# An antibody Fv against a phage protein from Chloroflexota bacterium

Target sequence: MYTQTIDQIEYVYQKYIEGMVFVSIWKDNHTLEYFGRYQWGDELITTSRHLDDYSALKEAAEDIRYRLEWGE

Starting Fv, numbered sequentially along each chain: VH: QVQLQQSGAELVRPGTSVKISCKASGYTFTDYFIGWVKQRPGHGLEWIGDILPAEGVINYNEKFKGKATLTADTSSSTAYMQLSSLTSEDSAVYFCATEATALGYWGQGTTLTVSS VL: DIQMTQSSSSFSVSLGDRTTITCKASEDLIMFLAWFQQKPGNAPRLLISGASYLQTGVPSRFSGSGSGKDYTLSITSLQTEDVATYYCQQYVLQTDTFGGGTKLEIK

Modelled complex:
């Protein structure tokens, strides 16, 4: 018996952050790392890679909250 | 404008299955998770799981694995929850809810009564 | 698994009083905390998300505060229409969980 290796980026879940910013959390099944993505104006922002989904979400949340406070 | 319309009340016998529907309108159905919540008197709100229709990503509360099966039909913008091997403990009101906006939209609830 | 605890299951307050409802989490929620109001026969209504962000159409006498593992819903100048059950919900991880609810009654 063999198992099929899946080398793909997997969508895990999504969260709303204050100001209606939508964050998606993704997993790279090749590296087993997580990262967040969110839209800011015309820009699609991607976080650093993390070993767990909580850390990826925390980075995204801190980034978005900073932008909401200081952004125009 | 966002609406979640659930199927009507069900009265069923133990050991059977039921499928509850949640028809969505007023937003892009495929892009947002739809979740399901159980409420029994005295037990508050229990999250059952959610589904992302476009990707088919499904998350379950461990307590409901094997009890609940979530599906979605993108052509009709309808999410479904099937509950199997029904017992009196499954008698509850079941809600669907979406995260399509920061406001959070809920269906009206579907009352399930499991009675011998 | 993140456990959510609302310490009071119910309590009675007088009209016009300030009321607080507390919610404690087993882990840091990083402000991914929501408050819901539910009246009998109705679906829950989202009041506050992100611990402190009041939803459109919710009266300004409602407010949320807290951080980390400890969060509070405040209602100033309590009105008769505020008689309901209030739930906190964490949504920081892949699975959501609700607090046990706090039923608010008028004396």
């Amino acid at each position: 018996m063999y198992t099929q290796t899946i080398d793909q980026i997997e969508y895990v879940y999504q969260k709303y952050i204050e100001g209606m910013v939508f964050v998606s959390i993704w997993k790279d099944n090749h590296t087993l790392e997580y990262f967040g993505r969110y839209q800011w104006g015309d820009e699609l922002i991607t976080t650093s890679r993390h070993l767990d989904d909580y850390s990826a979400l925390k980075e995204a949340a801190e980034d978005i909250r900073y932008r909401l406070e200081w952004g125009e | 404008q966002v609406q979640l319309q659930q199927s009507g009340a069900e009265l069923v016998r133990p050991g059977t299955s039921v499928k509850i529907s949640c028809k969505a309108s007023g937003y892009t159905f495929t892009d947002y998770f739809i979740g399901w919540v159980k409420q029994r008197p005295g037990h508050g709100l229990e999250w059952i799981g959610d589904i992302l229709p476009a990707e088919g990503v499904i998350n379950y509360n461990e307590k409901f694995k094997g009890k609940a099966t979530l599906t979605a039909d993108t052509s009709s913008s309808t999410a479904y929850m099937q509950l199997s091997s029904l017992t009196s403990e499954d008698s509850a009101v079941y809600f669907c809810a979406t995260e399509a906006t920061a406001l959070g939209y809920w269906g009206q609830g579907t009352t399930l009564t499991v009675s011998s | 698994d993140i456990q959510m605890t609302q310490s009071s299951s119910s309590f009675s307050v007088s009209l016009g009083d300030r009321t607080t409802i507390t919610c404690k989490a087993s882990e840091d929620l990083i402000m991914f905390l929501a408050w819901f109001q539910q009246k009998p026969g109705n679906a829950p209504r989202l009041l506050i998300s992100g611990a402190s962000y009041l939803q459109t159409g919710v009266p300004s006498r409602f407010s949320g505060s807290g951080s980390g593992k400890d969060y509070t819903l405040s209602i100033t100048s309590l009105q008769t229409e505020d008689v309901a059950t209030y739930y906190c919900q964490q949504y920081v991880l892949q699975t959501d969980t609700f607090g046990g609810g706090t039923k608010l009654e008028i004396k």

All structures and outcomes here are computed predictions, and none has been confirmed by experiment.

## Round 1: VL D28→L / VL L93→N

The VL D28→L / VL L93→N substitutions are predicted to reduce affinity sharply, so the starting design remains the incumbent. In it, VL D28 makes a backbone hydrogen bond with target Y54, while VL L93 rests against Y54 and makes a backbone hydrogen bond with target K15. The variant cannot be placed reliably, leaving the cause unclear.

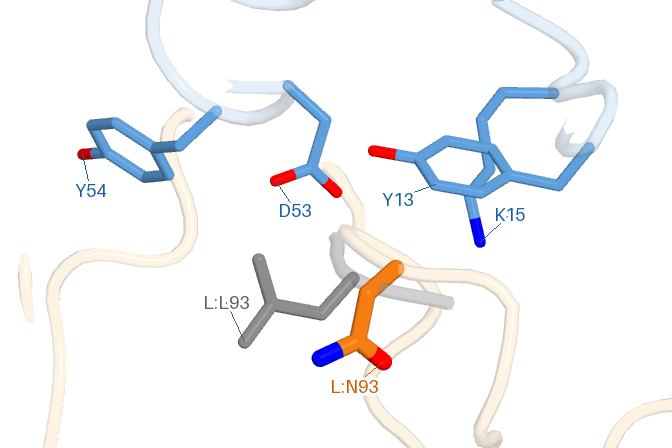
VL L93→N overlaid on the earlier pose near target Y13, K15, D53 and Y54, with the old side chain gray, the new one orange and the target's residues blue. These views use one predicted model apiece and draw its polar contacts as dashes; the text goes by what most predictions agree on, which may be fewer bonds.

## Round 2: VL F32→Y / VL Y91→L

Swap in VL F32→Y / VL Y91→L and the Fv is expected to end up a much weaker binder. The incumbent's VL F32 nestles among target K15, I17, L57 and A61, and VL Y91 has a backbone hydrogen bond with K15. An added hydroxyl may suit that largely nonpolar patch poorly, but the variant's pose is uncertain and either swap could be responsible.

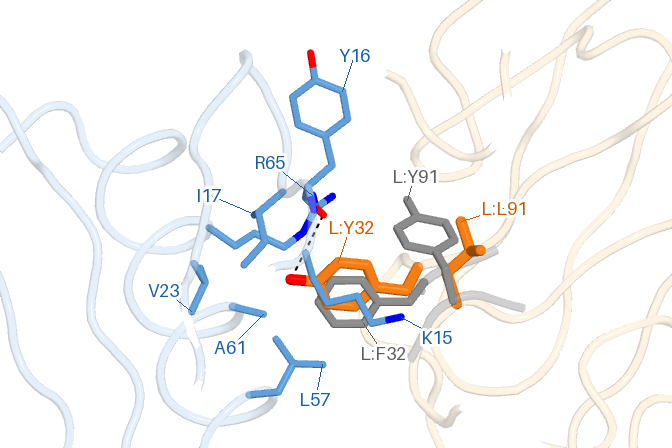
VL F32→Y / VL Y91→L with target K15, I17, L57, A61 and R65.

## Round 3: VH A100→D / VL Y53→K

If the binder takes on VH A100→D / VL Y53→K, its engagement with the target will likely be impaired. VH A100 has no lasting target contact, and VL Y53 lies against target E18. Lysine could in principle pair with that glutamate, but no dependable pose emerges to show whether it does.

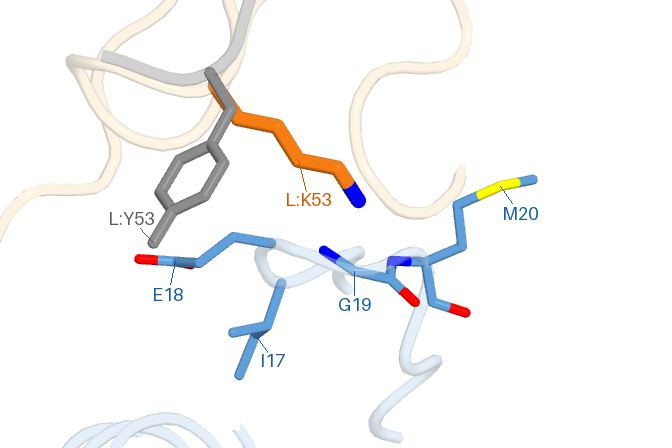
VL Y53→K overlaid on the earlier pose beside target I17, E18, G19 and M20.

## Round 4: VL F32→K / VL Q94→R

The VL F32→K / VL Q94→R pair greatly lowers predicted affinity. Positive charges replace both the ring beside target I17 and L57 and the glutamine lying on target V12 and Y13. Burying charge against these surfaces is plausibly costly, though the new arrangement is unresolved.

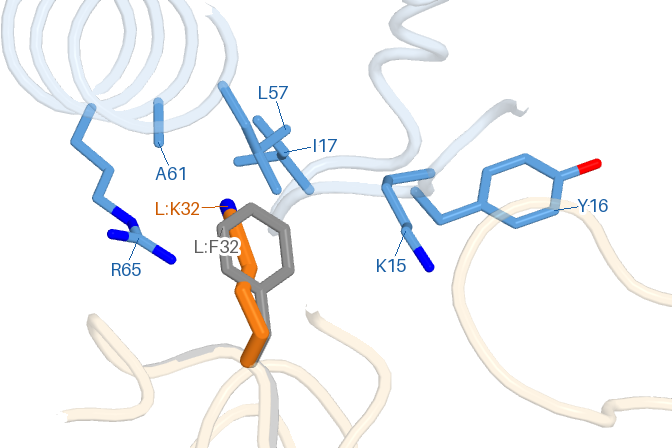
VL F32→K overlaid on the earlier pose among target K15, I17, L57 and A61.

## Round 5: VH T101→N / VL L93→G

Swap in VH T101→N / VL L93→G and the model predicts a stronger binder, which becomes the incumbent. VH N101 settles against target Y16, where threonine had no stable contact. VL G93 gives up leucine's contact with target Y54 but keeps the backbone hydrogen bond with K15. Elsewhere, VL Y53 gains a hydrogen bond to target E18, and VL D96 loses its salt bridge with K15. The new Y16 contact or a more flexible CDR-L3 could explain the gain; neither swap is tested alone.

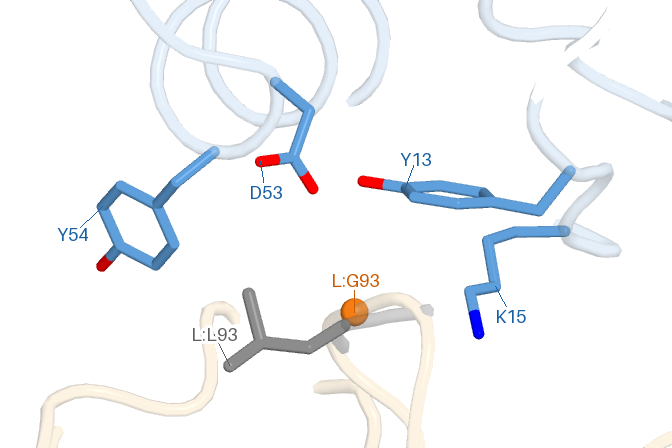
VL L93→G beside target Y13, K15, D53 and Y54.

## Round 6: VH A100→D / VL Q94→K

With VH A100→D / VL Q94→K, engagement will likely be weaker than the incumbent's. The swapped positions keep their neighbours: VH 100 grazes target Y16, and VL 94 lies on target V12 and Y13. However, VH F33 leaves target Y13 and Q14, and VL Y53 loses its hydrogen bond to E18. These losses appear to outweigh a new salt bridge between VL D28 and target K58.

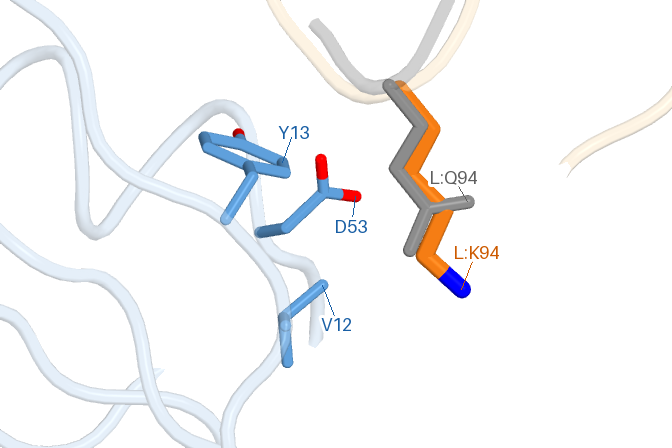
VL Q94→K with target V12, Y13 and D53.

## Round 7: VH A100→D / VL Y53→K

The VH A100→D / VL Y53→K substitutions, now on the round 5 incumbent, reduce predicted affinity severely. VH D100 brushes target F22 instead of Y16, and VL K53 fails to hold target E18 as tyrosine does. VH F33 also loses target Q14 and VL F32 loses target A61, although VL D28 pairs with K58. The pattern suggests a wider shift in fit.

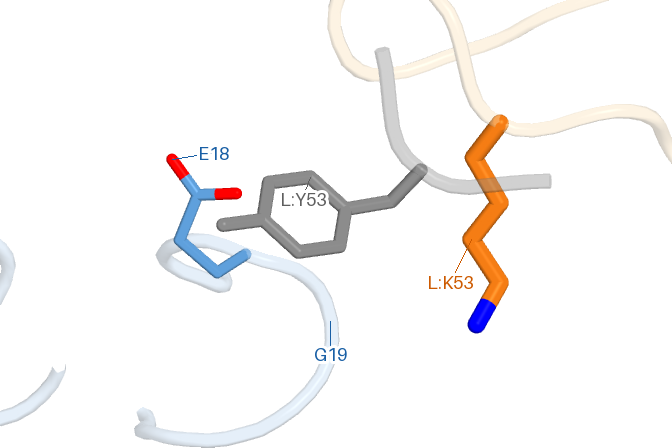
VL Y53→K near target E18 and G19.

## Round 8: VH N101→A / VL G93→F

Swap in VH N101→A / VL G93→F and modelled binding ends up far weaker. VH A101 still meets target Y16. VL F93 reaches target Y54 but forfeits the backbone hydrogen bond with K15, which both leucine and glycine make. Contacts with target V12 and Q14 and the hydrogen bond to E18 also go, so the ring may be prying the Fv off the target strand.

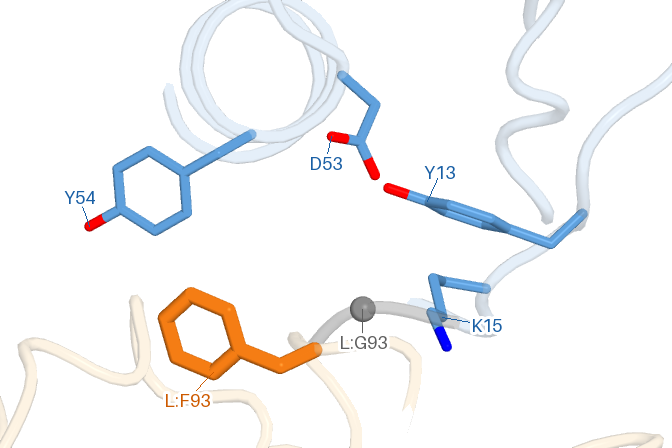
VL G93→F beside target Y13, K15, D53 and Y54.

## Round 9: VH F33→L / VH N59→D

If the binder takes on VH F33→L / VH N59→D, its engagement will likely suffer. VH F33 covers target Y13 and Q14, and VH N59 just reaches target V12; neither replacement keeps a consistent contact. The VL Y53 hydrogen bond to E18 also disappears. Leucine may lack the reach and flat face that this strand surface needs.

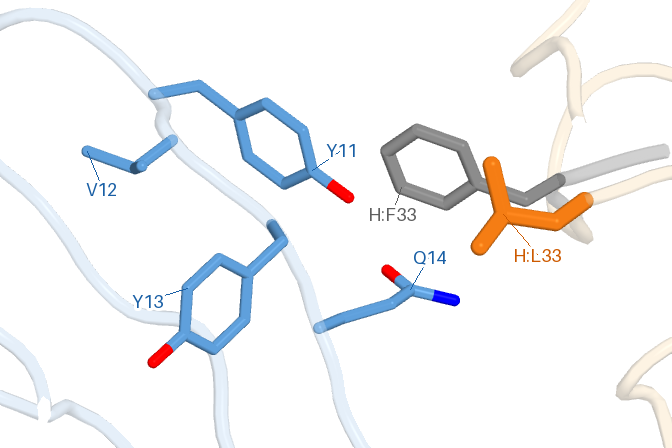
VH F33→L facing target Y11, V12, Y13 and Q14.

## Round 10: VH F33→W / VL Y53→K

The VH F33→W / VL Y53→K pair is predicted to reduce affinity. Tryptophan only skims target V12 and Y13, in place of phenylalanine's close fit on Y13 and Q14. VL K53 drifts from target E18 to a faint contact with Y16, while VL D28 gains the K58 salt bridge. With round 9, this hints that ring shape matters more than bulk at VH 33.

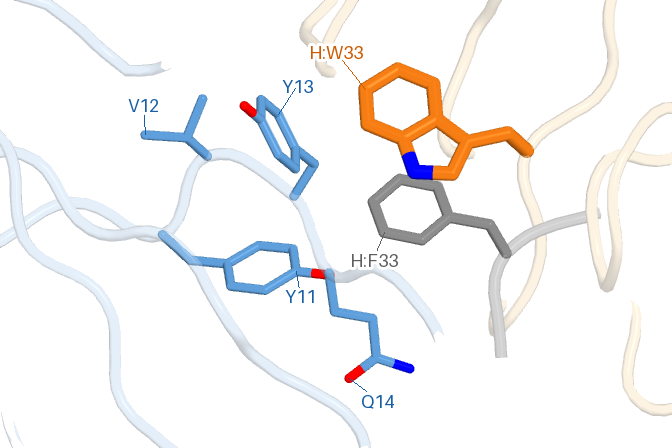
VH F33→W facing target Y11, V12, Y13 and Q14.

## Round 11: VH D31→F / VL F32→V

Swap in VH D31→F / VL F32→V and the predicted result is a much weaker binder. VH D31 is only marginally in touch with target Q14, whereas VL F32 spans target strand and helix. Valine is nonpolar but probably too short for that job, an inference made without a trustworthy pose.

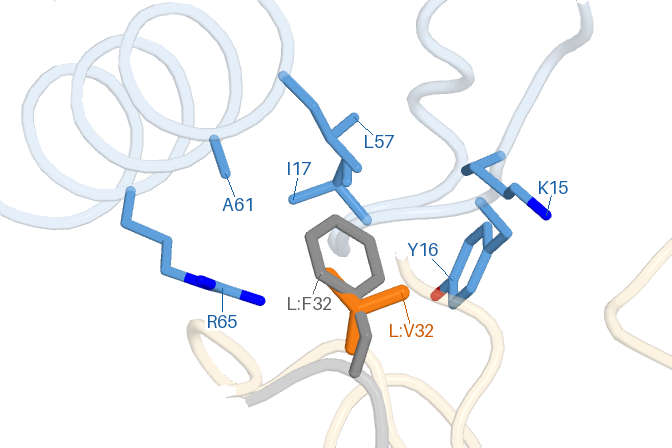
VL F32→V among target K15, I17, L57 and A61.

## Round 12: VL F32→W / VL V92→Q

With VL F32→W / VL V92→Q, engagement will likely be badly impaired. Tryptophan may overfill the space between target I17 and L57, and glutamine replaces a compact nonpolar contact with target Y54. The variant finds no convincing placement, as with every replacement of VL F32 so far, though each comes with a second swap.

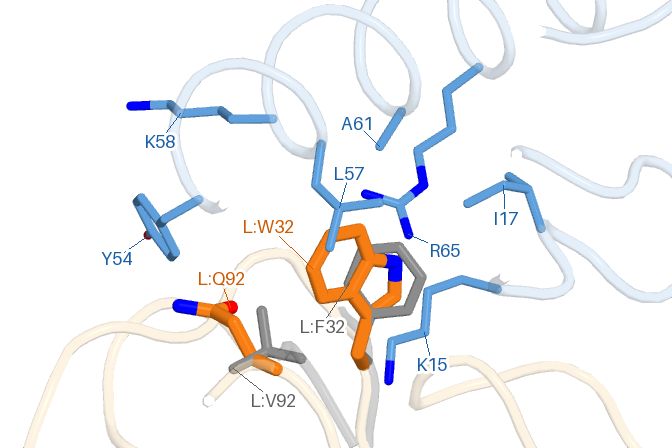
VL F32→W / VL V92→Q overlaid on the earlier pose with target K15, I17, Y54, L57 and A61.

## Round 13: VH Y32→V / VL Q94→F

The VH Y32→V / VL Q94→F substitutions lower computed affinity. VH V32 loses tyrosine's light contact with target Q14 and F22. VL F94 keeps target V12 and Y13 and adds Y34 and D53. The contacts do not readily explain the decline, and a wider footprint is evidently no guarantee of a gain.

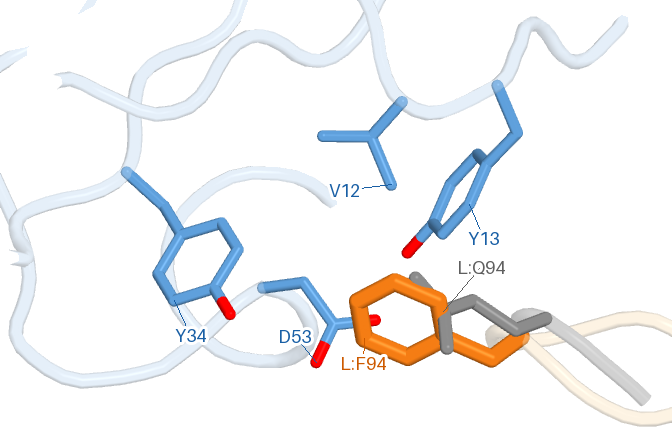
VL Q94→F with target V12, Y13, Y34 and D53.

## Round 14: VL M31→E / VL Y53→K

Swap in VL M31→E / VL Y53→K and the Fv is predicted to bind more strongly, making it the new incumbent. VL K53 lies along target E18 and turns tyrosine's hydrogen bond into a salt bridge. VL E31 only brushes target R65, where methionine sat closely, and VH N59 gains a hydrogen bond to the backbone of target V12.

Charge complementarity is a plausible reason, but the same lysine appears in three setbacks. Those carry VH A100→D or VH F33→W, which may keep it from E18; alternatively, VL E31 may supply the benefit.

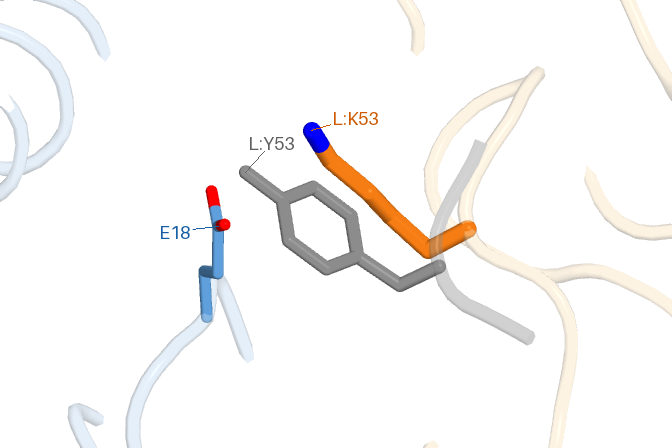
VL Y53→K beside target E18.

## Round 15: VH F33→W / VH N101→D

If the new incumbent takes on VH F33→W / VH N101→D, its engagement will likely weaken. VH F33 now covers target Y11, Y13 and Q14 and makes a backbone hydrogen bond with Q14; tryptophan retains only Y13. VH D101 sits closer against target Y16 than asparagine does, but VH V57 leaves Y11 and VH N59 loses its V12 bond. The larger ring again seems to fit poorly.

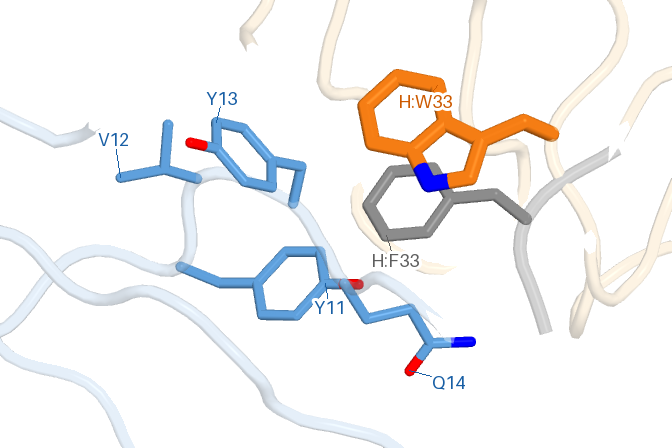
VH F33→W against target Y11, V12, Y13 and Q14.

## Round 16: VH V57→I / VH A100→D

The VH V57→I / VH A100→D pair cuts predicted affinity steeply. Isoleucine preserves valine's contact with target Y11. Where VH A100 grazes target Y16 and F22, aspartate reaches only F22. VH F33 loses target Y13 and VH N59 its V12 bond, while VL D28 pairs with K58. The recurring aspartate is the likelier cause, perhaps because its charge finds no partner beside these rings.

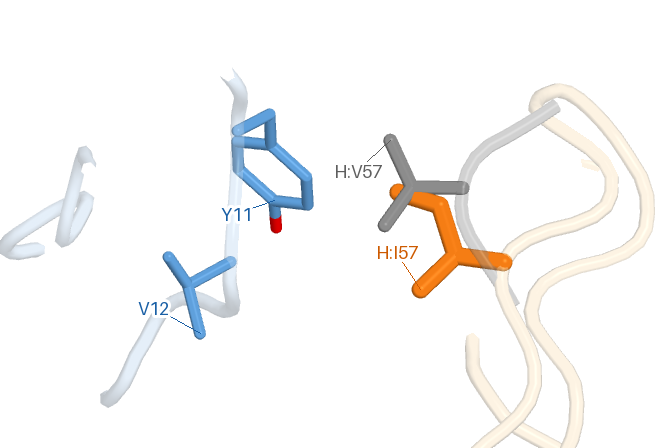
VH V57→I with target Y11 and V12.

## Round 17: VH A100→D / VL Q94→K

Swap VH A100→D / VL Q94→K into this incumbent and the expected result is a far weaker binder. VH D100 loses its tenuous hold on target Y16 and F22, while VL K94 stays on V12 and Y13. VH F33 leaves target Q14, VH V57 leaves Y11, and the VH N59 bond to V12 breaks. As in round 6, the pair appears to unseat VH from the strand.

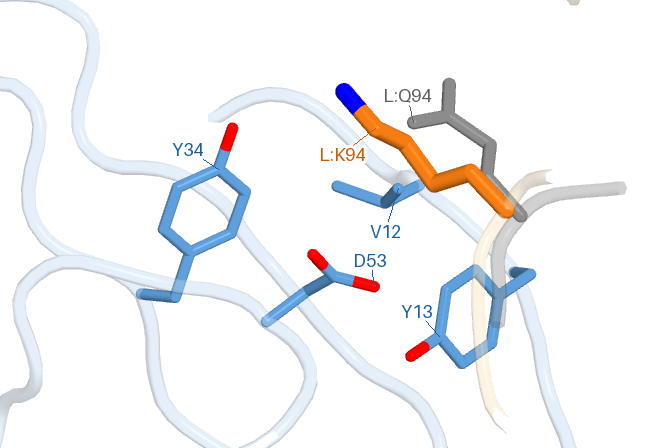
VL Q94→K with target V12, Y13, Y34 and D53.

## Round 18: VL I30→W / VL G93→S

With VL I30→W / VL G93→S, engagement will likely be greatly impaired, and the incumbent stands. VL I30 fits against target Y54 and K58 and makes a backbone hydrogen bond with R65; VL G93 makes one with K15. Tryptophan may crowd the helix, but the pose is too uncertain to separate the swaps.

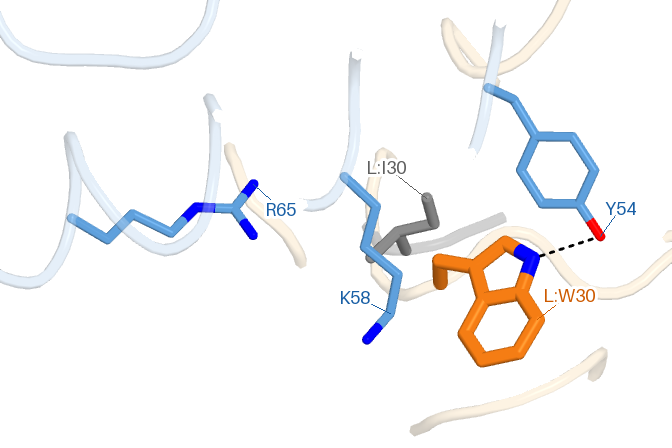
VL I30→W beside target Y54, K58 and R65.

## The resulting design

The best design is the round 14 Fv, carrying VH T101→N / VL M31→E / VL Y53→K / VL L93→G. It is predicted to bind far better than the start, with moderate confidence in the interface.

Final sequence: VH: QVQLQQSGAELVRPGTSVKISCKASGYTFTDYFIGWVKQRPGHGLEWIGDILPAEGVINYNEKFKGKATLTADTSSSTAYMQLSSLTSEDSAVYFCATEANALGYWGQGTTLTVSS VL: DIQMTQSSSSFSVSLGDRTTITCKASEDLIEFLAWFQQKPGNAPRLLISGASKLQTGVPSRFSGSGSGKDYTLSITSLQTEDVATYYCQQYVGQTDTFGGGTKLEIK

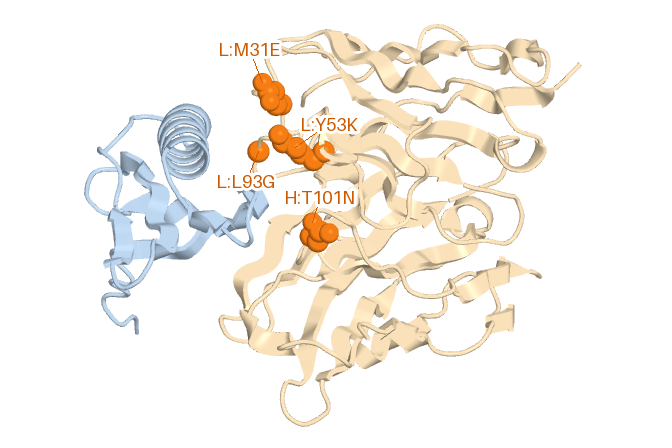
The whole final complex, with the target pale blue, the binder pale orange and side chains that differ from the start as orange spheres.

## What this target wants

The predictions favor a binder that grips the target's Y11–E18 strand and neighbouring helix together. Since all swaps come in pairs, preferences at single positions remain inferences.

On the strand, they favor phenylalanine at VH 33 over target Y11, Y13 and Q14, with nonpolar VH L52 and VH V57 on Y11 and VH N59 bonding to the V12 backbone. VH Y32 covers nearby target F22, and neutral VL Q94 lies on V12 and Y13. VL Y91 and VL G93 supply backbone hydrogen bonds with target K15. Lysine at VL 53 suits target E18, at least alongside VL E31. VH N101 arrives with a gain, but its Y16 contact ends up faint.

Toward the helix, they favor phenylalanine at VL 32, bridging target K15 and I17 to L57 and A61, with compact nonpolar VL I30 and VL V92 against Y54.

They disfavor resizing either phenylalanine, adding polarity at VL 32, or placing aspartate at VH 100, positive charge at VL 94, or a large ring at VL 30 or VL 93. The salt bridge between VL D28 and target K58 appears only in variants predicted to bind more weakly, so it is a poor trade for contacts along the strand.